# A nanobody against a glycosyltransferase-like domain

The starting design is a 113-residue nanobody, modelled with its CDR loops against a largely helical, hydrophobic surface. That surface belongs to the target, a glycosyltransferase subfamily 4-like N-terminal domain-containing protein from an Acidobacteriota bacterium.

Target sequence: MKPCVLHLVDSFHQGGTERQALQLVRLLHEAGEYRVRMACLSGEGALRYEAERLELGEIPGFPLKSFYDANAVKQLRRLVHFIRAEEIELIHTHDFYTNIFGMTAAKLARTRHEKSSPFITDWIRRA

Starting nanobody: QVQLQESGGGLVQPGGSLRLSCAASGTTLRFNLMGWYRQAPGKERELVASIFLGDVANYAESVEGRFTISRDNVKNTLYLQMNSLKPEDTAMYYCRDFKTDSWGQGTQVTVSS

Predicted structure:
């Protein structure tokens, strides 16, 4: 079975980083070596439509207004469940807070199931 | 008013251990994203460890396996256990509360060869 890569984006607002992420997702999908999924912390932004045209499956949202409320715990649990259900092996992120959220979820998914969880291979910026 | 106060730094020989503490007031650490940073002379401040929900910790590659971040929610205190210390670990160490963007004054760790 092909390994599954998740691109977790903050939003779909137009920016160089967001366009580059979409181009990478398209190329990885077309190369056929990976199952590619996307997810977001906000479904807002003009690039949402282009992402949907890639037909990677539904793009689940994990809307956060704060890291520090009960909703953050809820969204974290939802992301952990998604990672496990889709057998995500690798998470790509492009900013610090999205990376913290994704890495936390990936490590929780690993701990609870005692099997290899996705390794986050993108970068952590100094905040 | 949030206050973070580091302690536990000092002079130690290579291979030694230290435990840093960061006592917090004006904020509750239990659910916050917290981190330990270090800054060596002439270098930029770098994140060495972070802790978030579920006590999930992340580490810089240079310290993974040697350092452990943790917290005591009763004492409202963040910790960094540093083992197998190397001269390259010599730096001023700071704790940070990301929620309030607050920093402590720092505590010096010196590993003399």
């Amino acid at each position: 079975m092909k390994p599954c890569v998740l691109h977790l984006v903050d939003s779909f607002h137009q920016g160089g980083t967001e366009r580059q992420a979409l181009q990478l997702v398209r190329l990885l999908h077309e190369a056929g070596e990976y199952r590619v999924r996307m997810a977001c912390l906000s479904g807002e932004g003009a690039l949402r439509y282009e992402a949907e045209r890639l037909e990677l499956g539904e793009i689940p949202g994990f809307p956060l207004k704060s890291f520090y409320d009960a909703n953050a715990v809820k969204q974290l649990r939802r992301l952990v469940h998604f990672i496990r259900a889709e057998e995500i092996e690798l998470i790509h992120t492009h900013d610090f807070y999205t990376n913290i959220f994704g890495m936390t979820a990936a490590k929780l998914a690993r701990t609870r199931h005692e099997k290899s969880s996705p390794f986050i291979t993108d970068w952590i910026r100094r905040a | 008013q949030v206050q973070l106060q580091e302690s536990g730094g000092g002079l130690v020989q290579p291979g030694g251990s230290l435990r840093l503490s960061c006592a917090a007031s004006g904020t509750t650490l239990r659910f916050n994203l917290m981190g330990w940073y270090r800054q060596a002379p002439g270098k930029e401040r770098e994140l060495v460890a972070s802790i978030f929900l579920g006590d999930v910790a992340n580490y810089a590659e240079s310290v993974e396996g040697r350092f452990t971040i943790s917290r005591d929610n009763v004492k409202n205190t963040l910790y960094l256990q540093m083992n197998s210390l190397k001269p390259e670990d010599t730096a001023m160490y700071y704790c940070r509360d990301f929620k309030t963007d607050s920093w402590g004054q720092g505590t010096q760790v010196t590993v003399s060869s």

Numbering runs sequentially along each chain and follows no antibody scheme. The binder's L33 in CDR1, framework L47 and F98 in CDR3 gather around target F96, with L33 and F98 also meeting target Y97. In CDR2, F52 lies against target F67, I100 and T104, L53 meets target L76, and V56, A57 and N58 surround target K107. The target's loop residue Y68 rests against K99 of CDR3 and hydrogen bonds to its backbone.

Every structure here, and every gain, loss or tie, is computed rather than measured. Each round makes one or more replacements in the parent, the best design up to that point.

## CDR2 on the helical face and CDR1 beside the loop

Round 1 compares F52V with the parent, and its predicted binding is worse. The CDR2 phenylalanine spans target F67, I100 and T104, whereas the valine variant cannot be placed reliably. A short, branched side chain probably cannot bridge the loop and helix as the ring does. F52 stays.

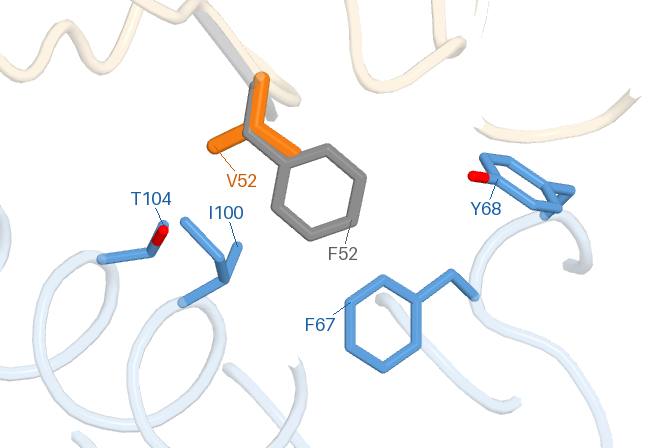
F52V laid onto the parent's pose, with the old side chain gray, the new one orange, and target F67, Y68, I100 and T104 blue. Throughout, dashed lines are the polar contacts of just the one model drawn; the text goes by what most predictions agree on, which may be fewer bonds.

In round 2, F31Y and N58F together appear to favor binding in the model. In CDR1, F31 only grazes target Y68, while tyrosine lies along Y68, D69, A70 and V73. In CDR2, F58 keeps the contact with target M103 and trades a hydrogen bond to K107 for packing, plausibly against the lysine's hydrocarbon stem.

The pose also shifts. Binder F52 picks up target Y68 and F101, and binder L53 reaches target A72. Meanwhile binder L47 leaves target F96, and binder K99 loses its backbone hydrogen bond. Neither replacement can take sole credit, and both go into the new parent.

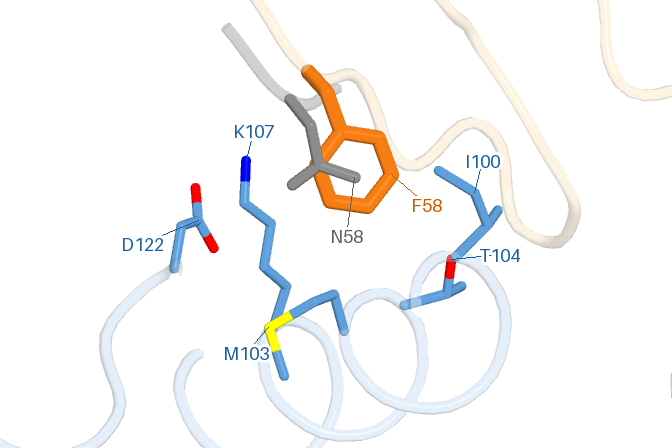
N58F with target I100, M103, T104, K107 and D122.

Round 3 looks at F58W, and the prediction is sharply reduced binding. Phenylalanine fits against target M103 and K107, but tryptophan yields no dependable pose. The larger indole may be more than this spot can accommodate, so the binder keeps F58.

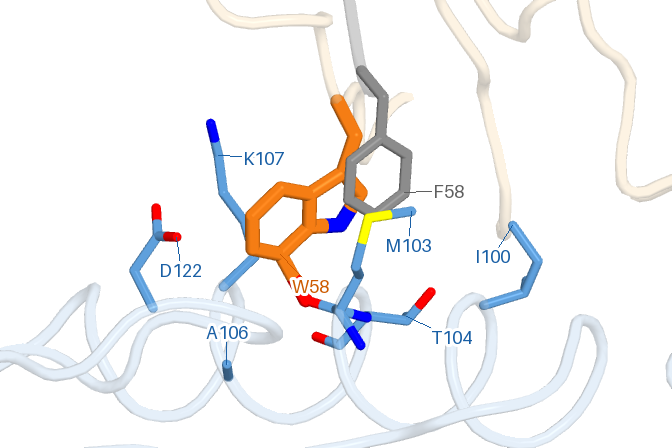
F58W among target I100, M103, T104, A106, K107 and D122.

For binding to the target, Y31K in round 4 is predicted to be about neutral. Lysine gives up the tyrosine's spread over target Y68, D69, A70 and V73, merely brushing Y68, and the binder's F52 and L53 lose their round 2 gains. In exchange, binder L33, L47 and F58 reach target Y97, F96 and I100, respectively. These changes may offset one another, which suggests that a ring at position 31 is dispensable. With no clear gain, Y31 remains.

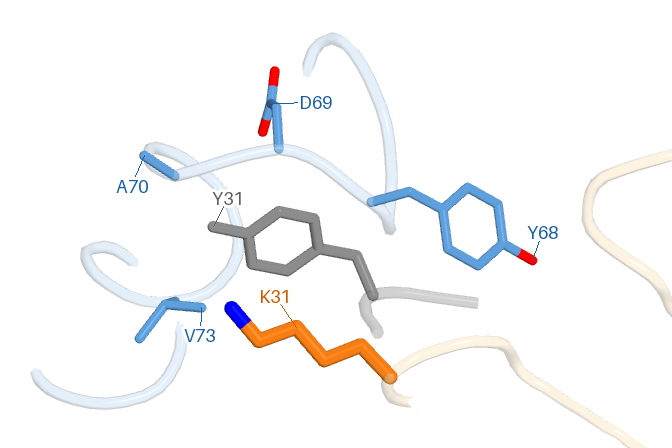
Y31K beside target Y68, D69, A70 and V73.

Round 5 sets N32F against the parent, and its modelled binding is judged far worse. This CDR1 asparagine rests on target Y68, and with phenylalanine there is no trustworthy placement. Crowding beside the target loop is a reasonable guess. The replacement is dropped.

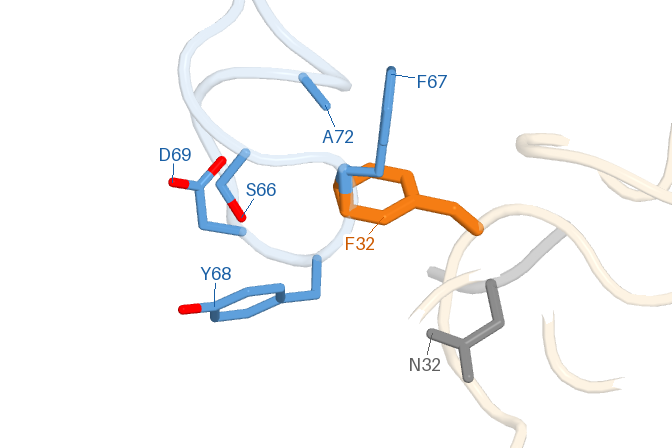
N32F near target S66, F67, Y68, D69 and A72.

Taken on its own, V56A in round 6 appears to strongly disfavor predicted binding. The CDR2 valine nestles among target T104, K107 and L108, and the alanine variant has no settled pose. Removing two methyl groups probably leaves that patch of helix poorly covered, and V56 is retained.

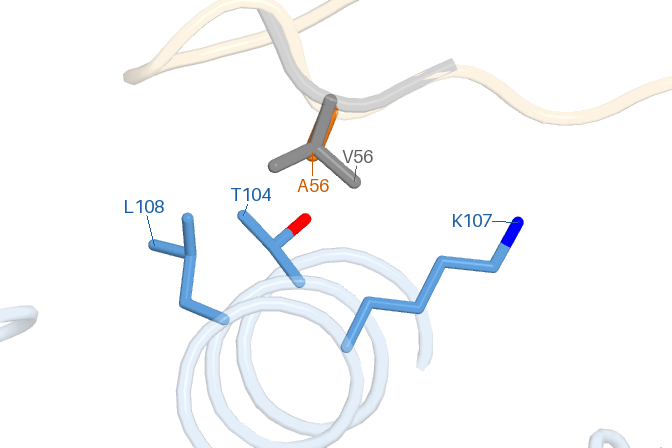
V56A superposed on the parent's pose, with target T104, K107 and L108.

Round 7 pairs N32K with F52N, and the computed call is much weaker binding. In the parent, N32 touches target Y68, while F52 sits among target F67, Y68, I100, F101 and T104. The variant's placement is uncertain. A small polar amide seems a poor substitute in those aromatic surroundings, though the lysine may contribute too. Neither is kept.

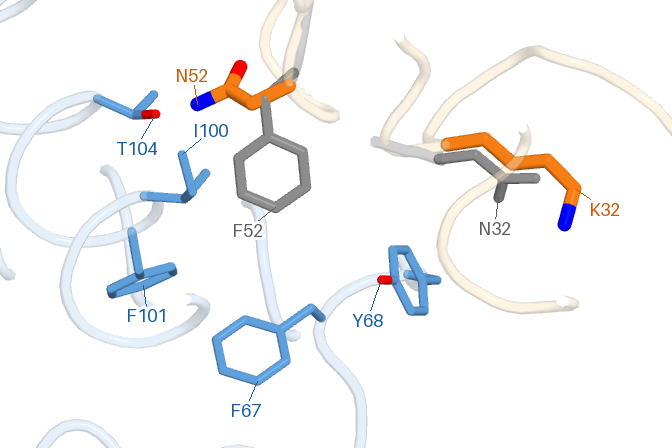
F52N and N32K laid onto the parent's pose, with target F67, Y68, I100, F101 and T104.

In round 8, Y31K with F58W is predicted to be highly detrimental. No reliable pose shows what becomes of Y31's contacts along the target loop or F58's with target M103 and K107. Both replacements have been tried singly in this same parent, however, and those results point to tryptophan as the likely cause. The parent stands.

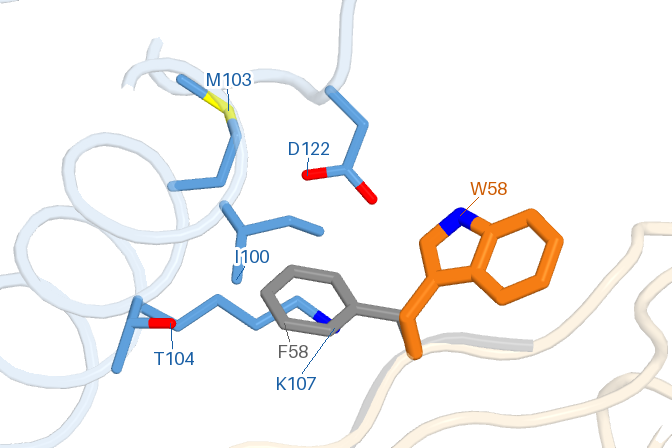
F58W from the double variant, overlaid on the parent's pose with target I100, M103, T104, K107 and D122.

Measured against the parent only by prediction, round 9's A57Y binds far worse. The CDR2 alanine hydrogen bonds to target K107 through its backbone, which tyrosine could in principle also do, yet the variant finds no convincing pose. That contact alone does not explain the loss, although the added bulk may disturb the binder's loop. A57 stays.

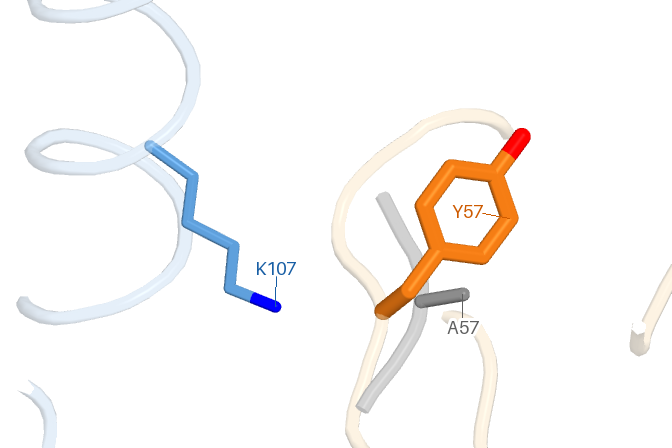
A57Y laid onto the parent's pose beside target K107.

Taken together, F52L and F58S in round 10 appear to weigh heavily against binding in the model. They remove one CDR2 ring from the cluster around target F67 and F101 and another from target M103 and K107, leaving the pose unresolved. Lost hydrophobic packing is a likely reason, but the blame cannot be divided. Both are discarded.

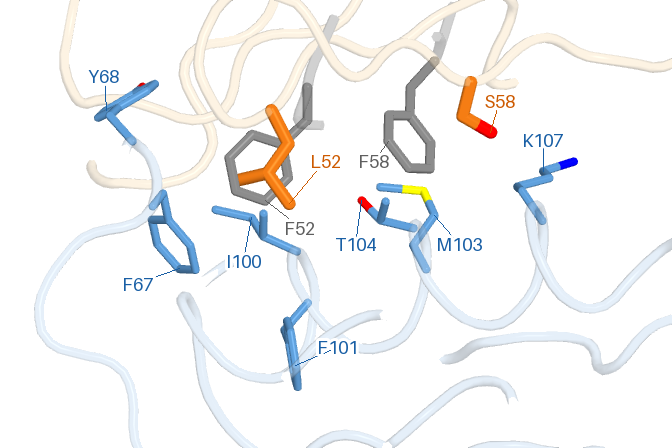
F52L and F58S with target F67, Y68, I100, F101, M103, T104 and K107.

## Around the target's F67 and Y68

Round 11 turns to F52Y, and the prediction is enhanced binding. The ring still lies against target F67, I100, F101 and T104, though no longer Y68, and the residue now hydrogen bonds to the backbone of F67. Tyrosine seems to suit this junction because it preserves the aromatic bulk while offering a hydroxyl to the loop's main chain. Y52 is carried forward.

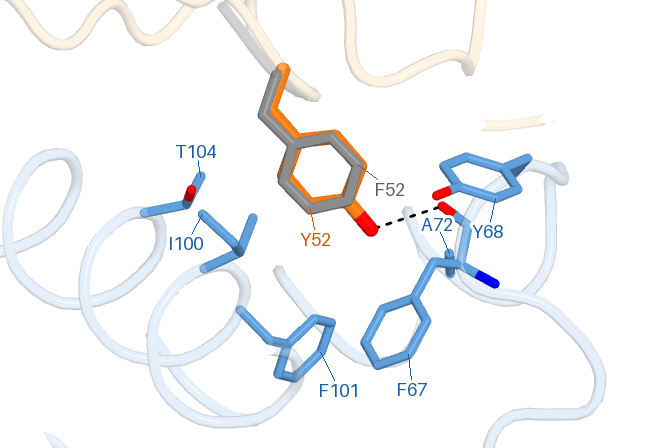
F52Y with target F67, Y68, A72, I100, F101 and T104.

For binding, K99T in round 12 is expected to be very damaging. The CDR3 lysine leans on target Y68, and the threonine variant cannot be positioned with confidence. A long methylene chain can lie across an aromatic ring, and threonine probably lacks that reach, although the lost charge could also matter. The binder keeps K99.

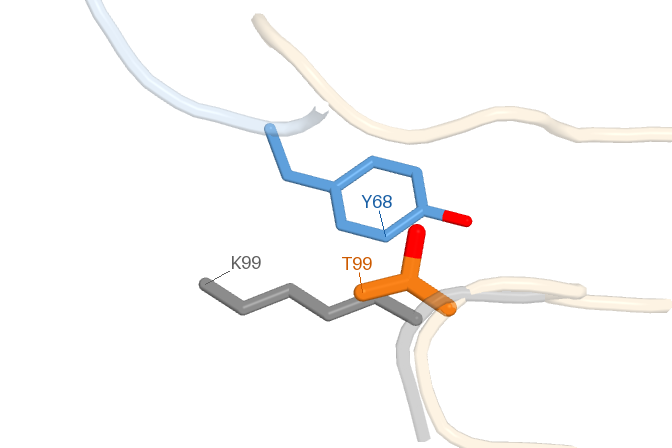
K99T next to target Y68.

Round 13 weighs Y31W against the parent, and computed binding comes out far worse. Tyrosine covers target Y68, D69, A70 and V73, while tryptophan gives no credible arrangement. Since flexible lysine is tolerated here, the trouble may be the indole's rigid width. The parent is unchanged.

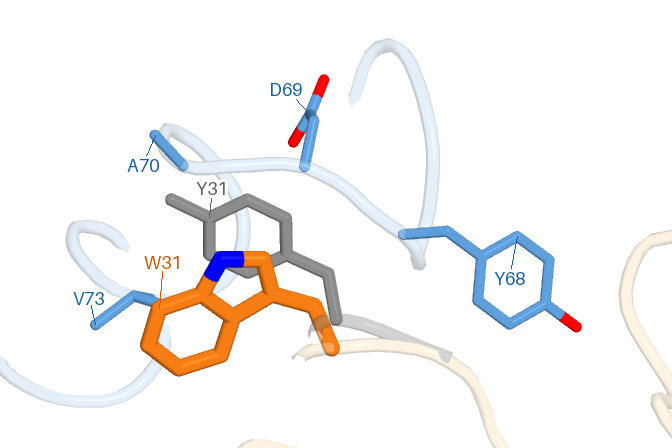
Y31W superposed on the parent's pose, with target Y68, D69, A70 and V73.

In round 14, Y52I and A57R jointly appear to disfavor modelled binding by a wide margin. The pose shifts, and I52 only skims target L24 and L28, having lost the tyrosine's packing and its bond to target F67. Binder R57 makes a backbone-to-backbone hydrogen bond with target A127 in place of the bond to K107, and binder Y31 comes away from target Y68, D69 and A70. This looks like displacement from the original site, which either replacement could cause. Neither is adopted.

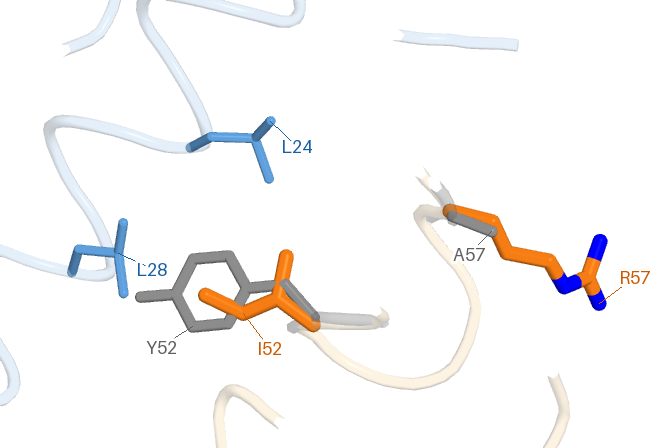
Y52I and A57R with target L24 and L28, the old binder laid onto the new pose.

Round 15 combines Y31F and L33R, and the predicted call is a large drop in binding. The parent's Y31 lines the target loop and its L33 contacts target F96 and I100, but the variant has no well-defined pose. Phenylalanine merely restores the starting residue, so a charge introduced into hydrophobic packing is the more natural suspect, though it is not tested alone. Both are set aside.

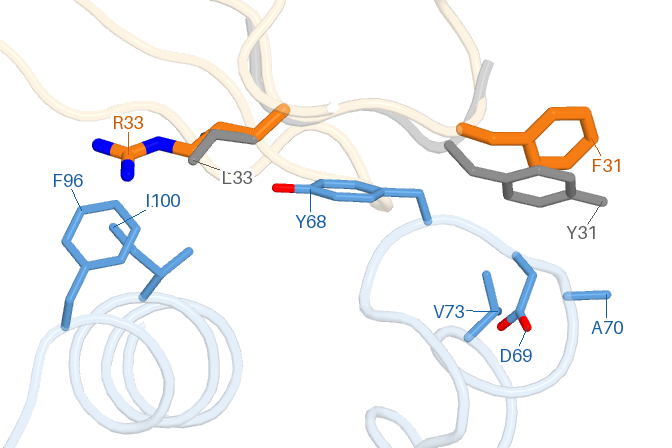
L33R and Y31F laid onto the parent's pose, with target Y68, D69, A70, V73, F96 and I100.

## The surface around the target's V73

For binding to the target, G54F in round 16 is predicted to be strongly beneficial. The CDR2 glycine makes no consistent contact, whereas phenylalanine reaches target V73, L76 and L108. The ring apparently covers an unused hydrophobic patch, and it does so without sacrificing an existing side-chain contact. F54 joins the parent.

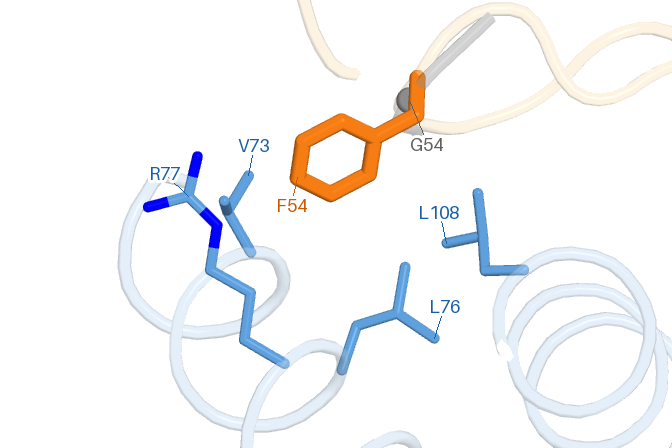
G54F with target V73, L76, R77 and L108.

Round 17 compares Y31V plus V56T with that parent, and predicted binding is far worse. Binder V31 holds target Y68 but loses D69, A70 and V73, while binder T56 holds target T104 and K107 but loses L108. Threonine puts a hydroxyl where valine has a methyl, and a penalty for that would fit the V56A result. Still, both positions shed contacts, and their effects are not separated. Y31 and V56 stay.

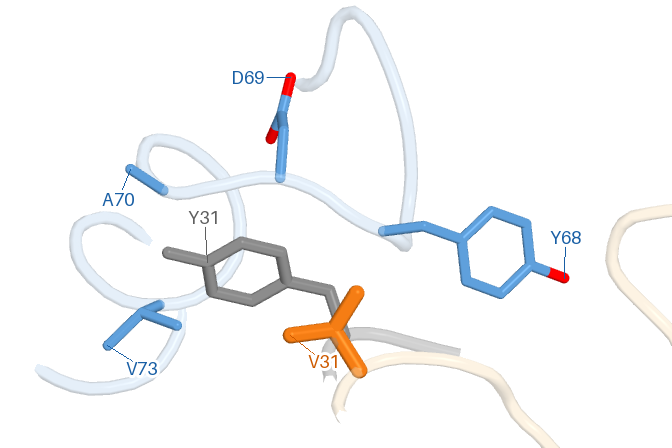
Y31V beside target Y68, D69, A70 and V73.

Taken as a pair, Y31R and N32S in round 18 appear to favor computed binding. Arginine gives up the tyrosine's broad packing but keeps target D69 and hydrogen bonds to the backbone of target Y68. Its positive charge may also suit the nearby aspartate. Binder position 32 makes only glancing contact with target Y68, both in this parent and as serine, so the contacts reveal little about its role. The gain belongs to the pair, and both are kept.

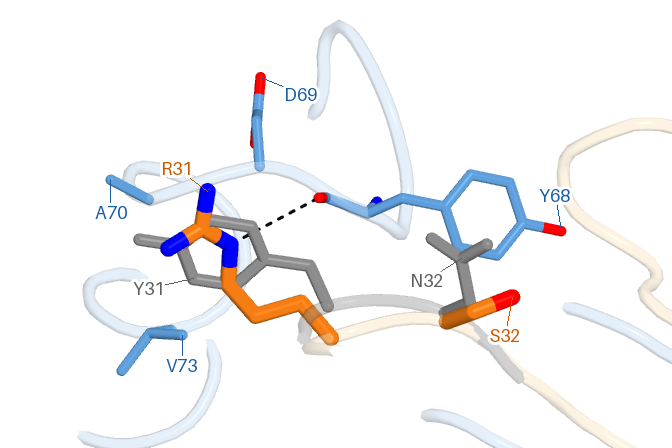
Y31R and N32S with target Y68, D69, A70 and V73.

## The interface as a whole

The best design comes from round 18 and carries F31R, N32S, F52Y, G54F and N58F relative to the start. It is predicted to bind far better than the starting nanobody, with a confidently modelled interface.

Final nanobody: QVQLQESGGGLVQPGGSLRLSCAASGTTLRRSLMGWYRQAPGKERELVASIYLFDVAFYAESVEGRFTISRDNVKNTLYLQMNSLKPEDTAMYYCRDFKTDSWGQGTQVTVSS

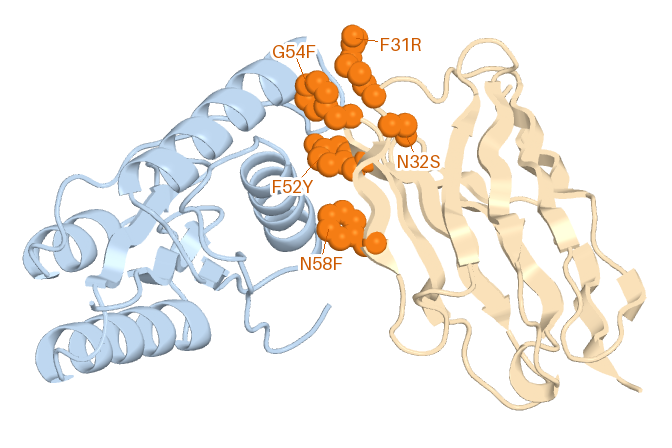
The whole final complex, with the target pale blue, the binder pale orange and side chains that differ from the start as orange spheres.

The predictions favor a binder whose CDR2 covers the target's helices with well-fitted hydrophobic side chains. Phenylalanine at 54 lies on target V73, L76, R77 and L108, next to the binder's L53. Valine at 56 meets target T104, K107 and L108, and phenylalanine at 58 covers target I100, M103, T104 and K107. A small residue at 57 presents its backbone to target K107. Outside CDR2, the binder's L33, L47 and F98 supply nonpolar packing around target F96, although the latter two are never varied.

At the target loop, the models favor side chains that combine packing with a hydrogen bond to the main chain: tyrosine at 52 for target F67, and arginine at 31, accompanied by serine at 32, for target Y68. At binder position 99, the long lysine is preferred to threonine.

The predictions argue against tryptophan at 31 or 58, aromatic bulk at 32 or 57, and smaller side chains at 52 or 56. Less certainly, since the evidence comes from paired replacements, they also discourage a charge at 33 or a polar group at 56. Added bulk is favored where it reaches uncovered hydrophobic surface, as it does at 54.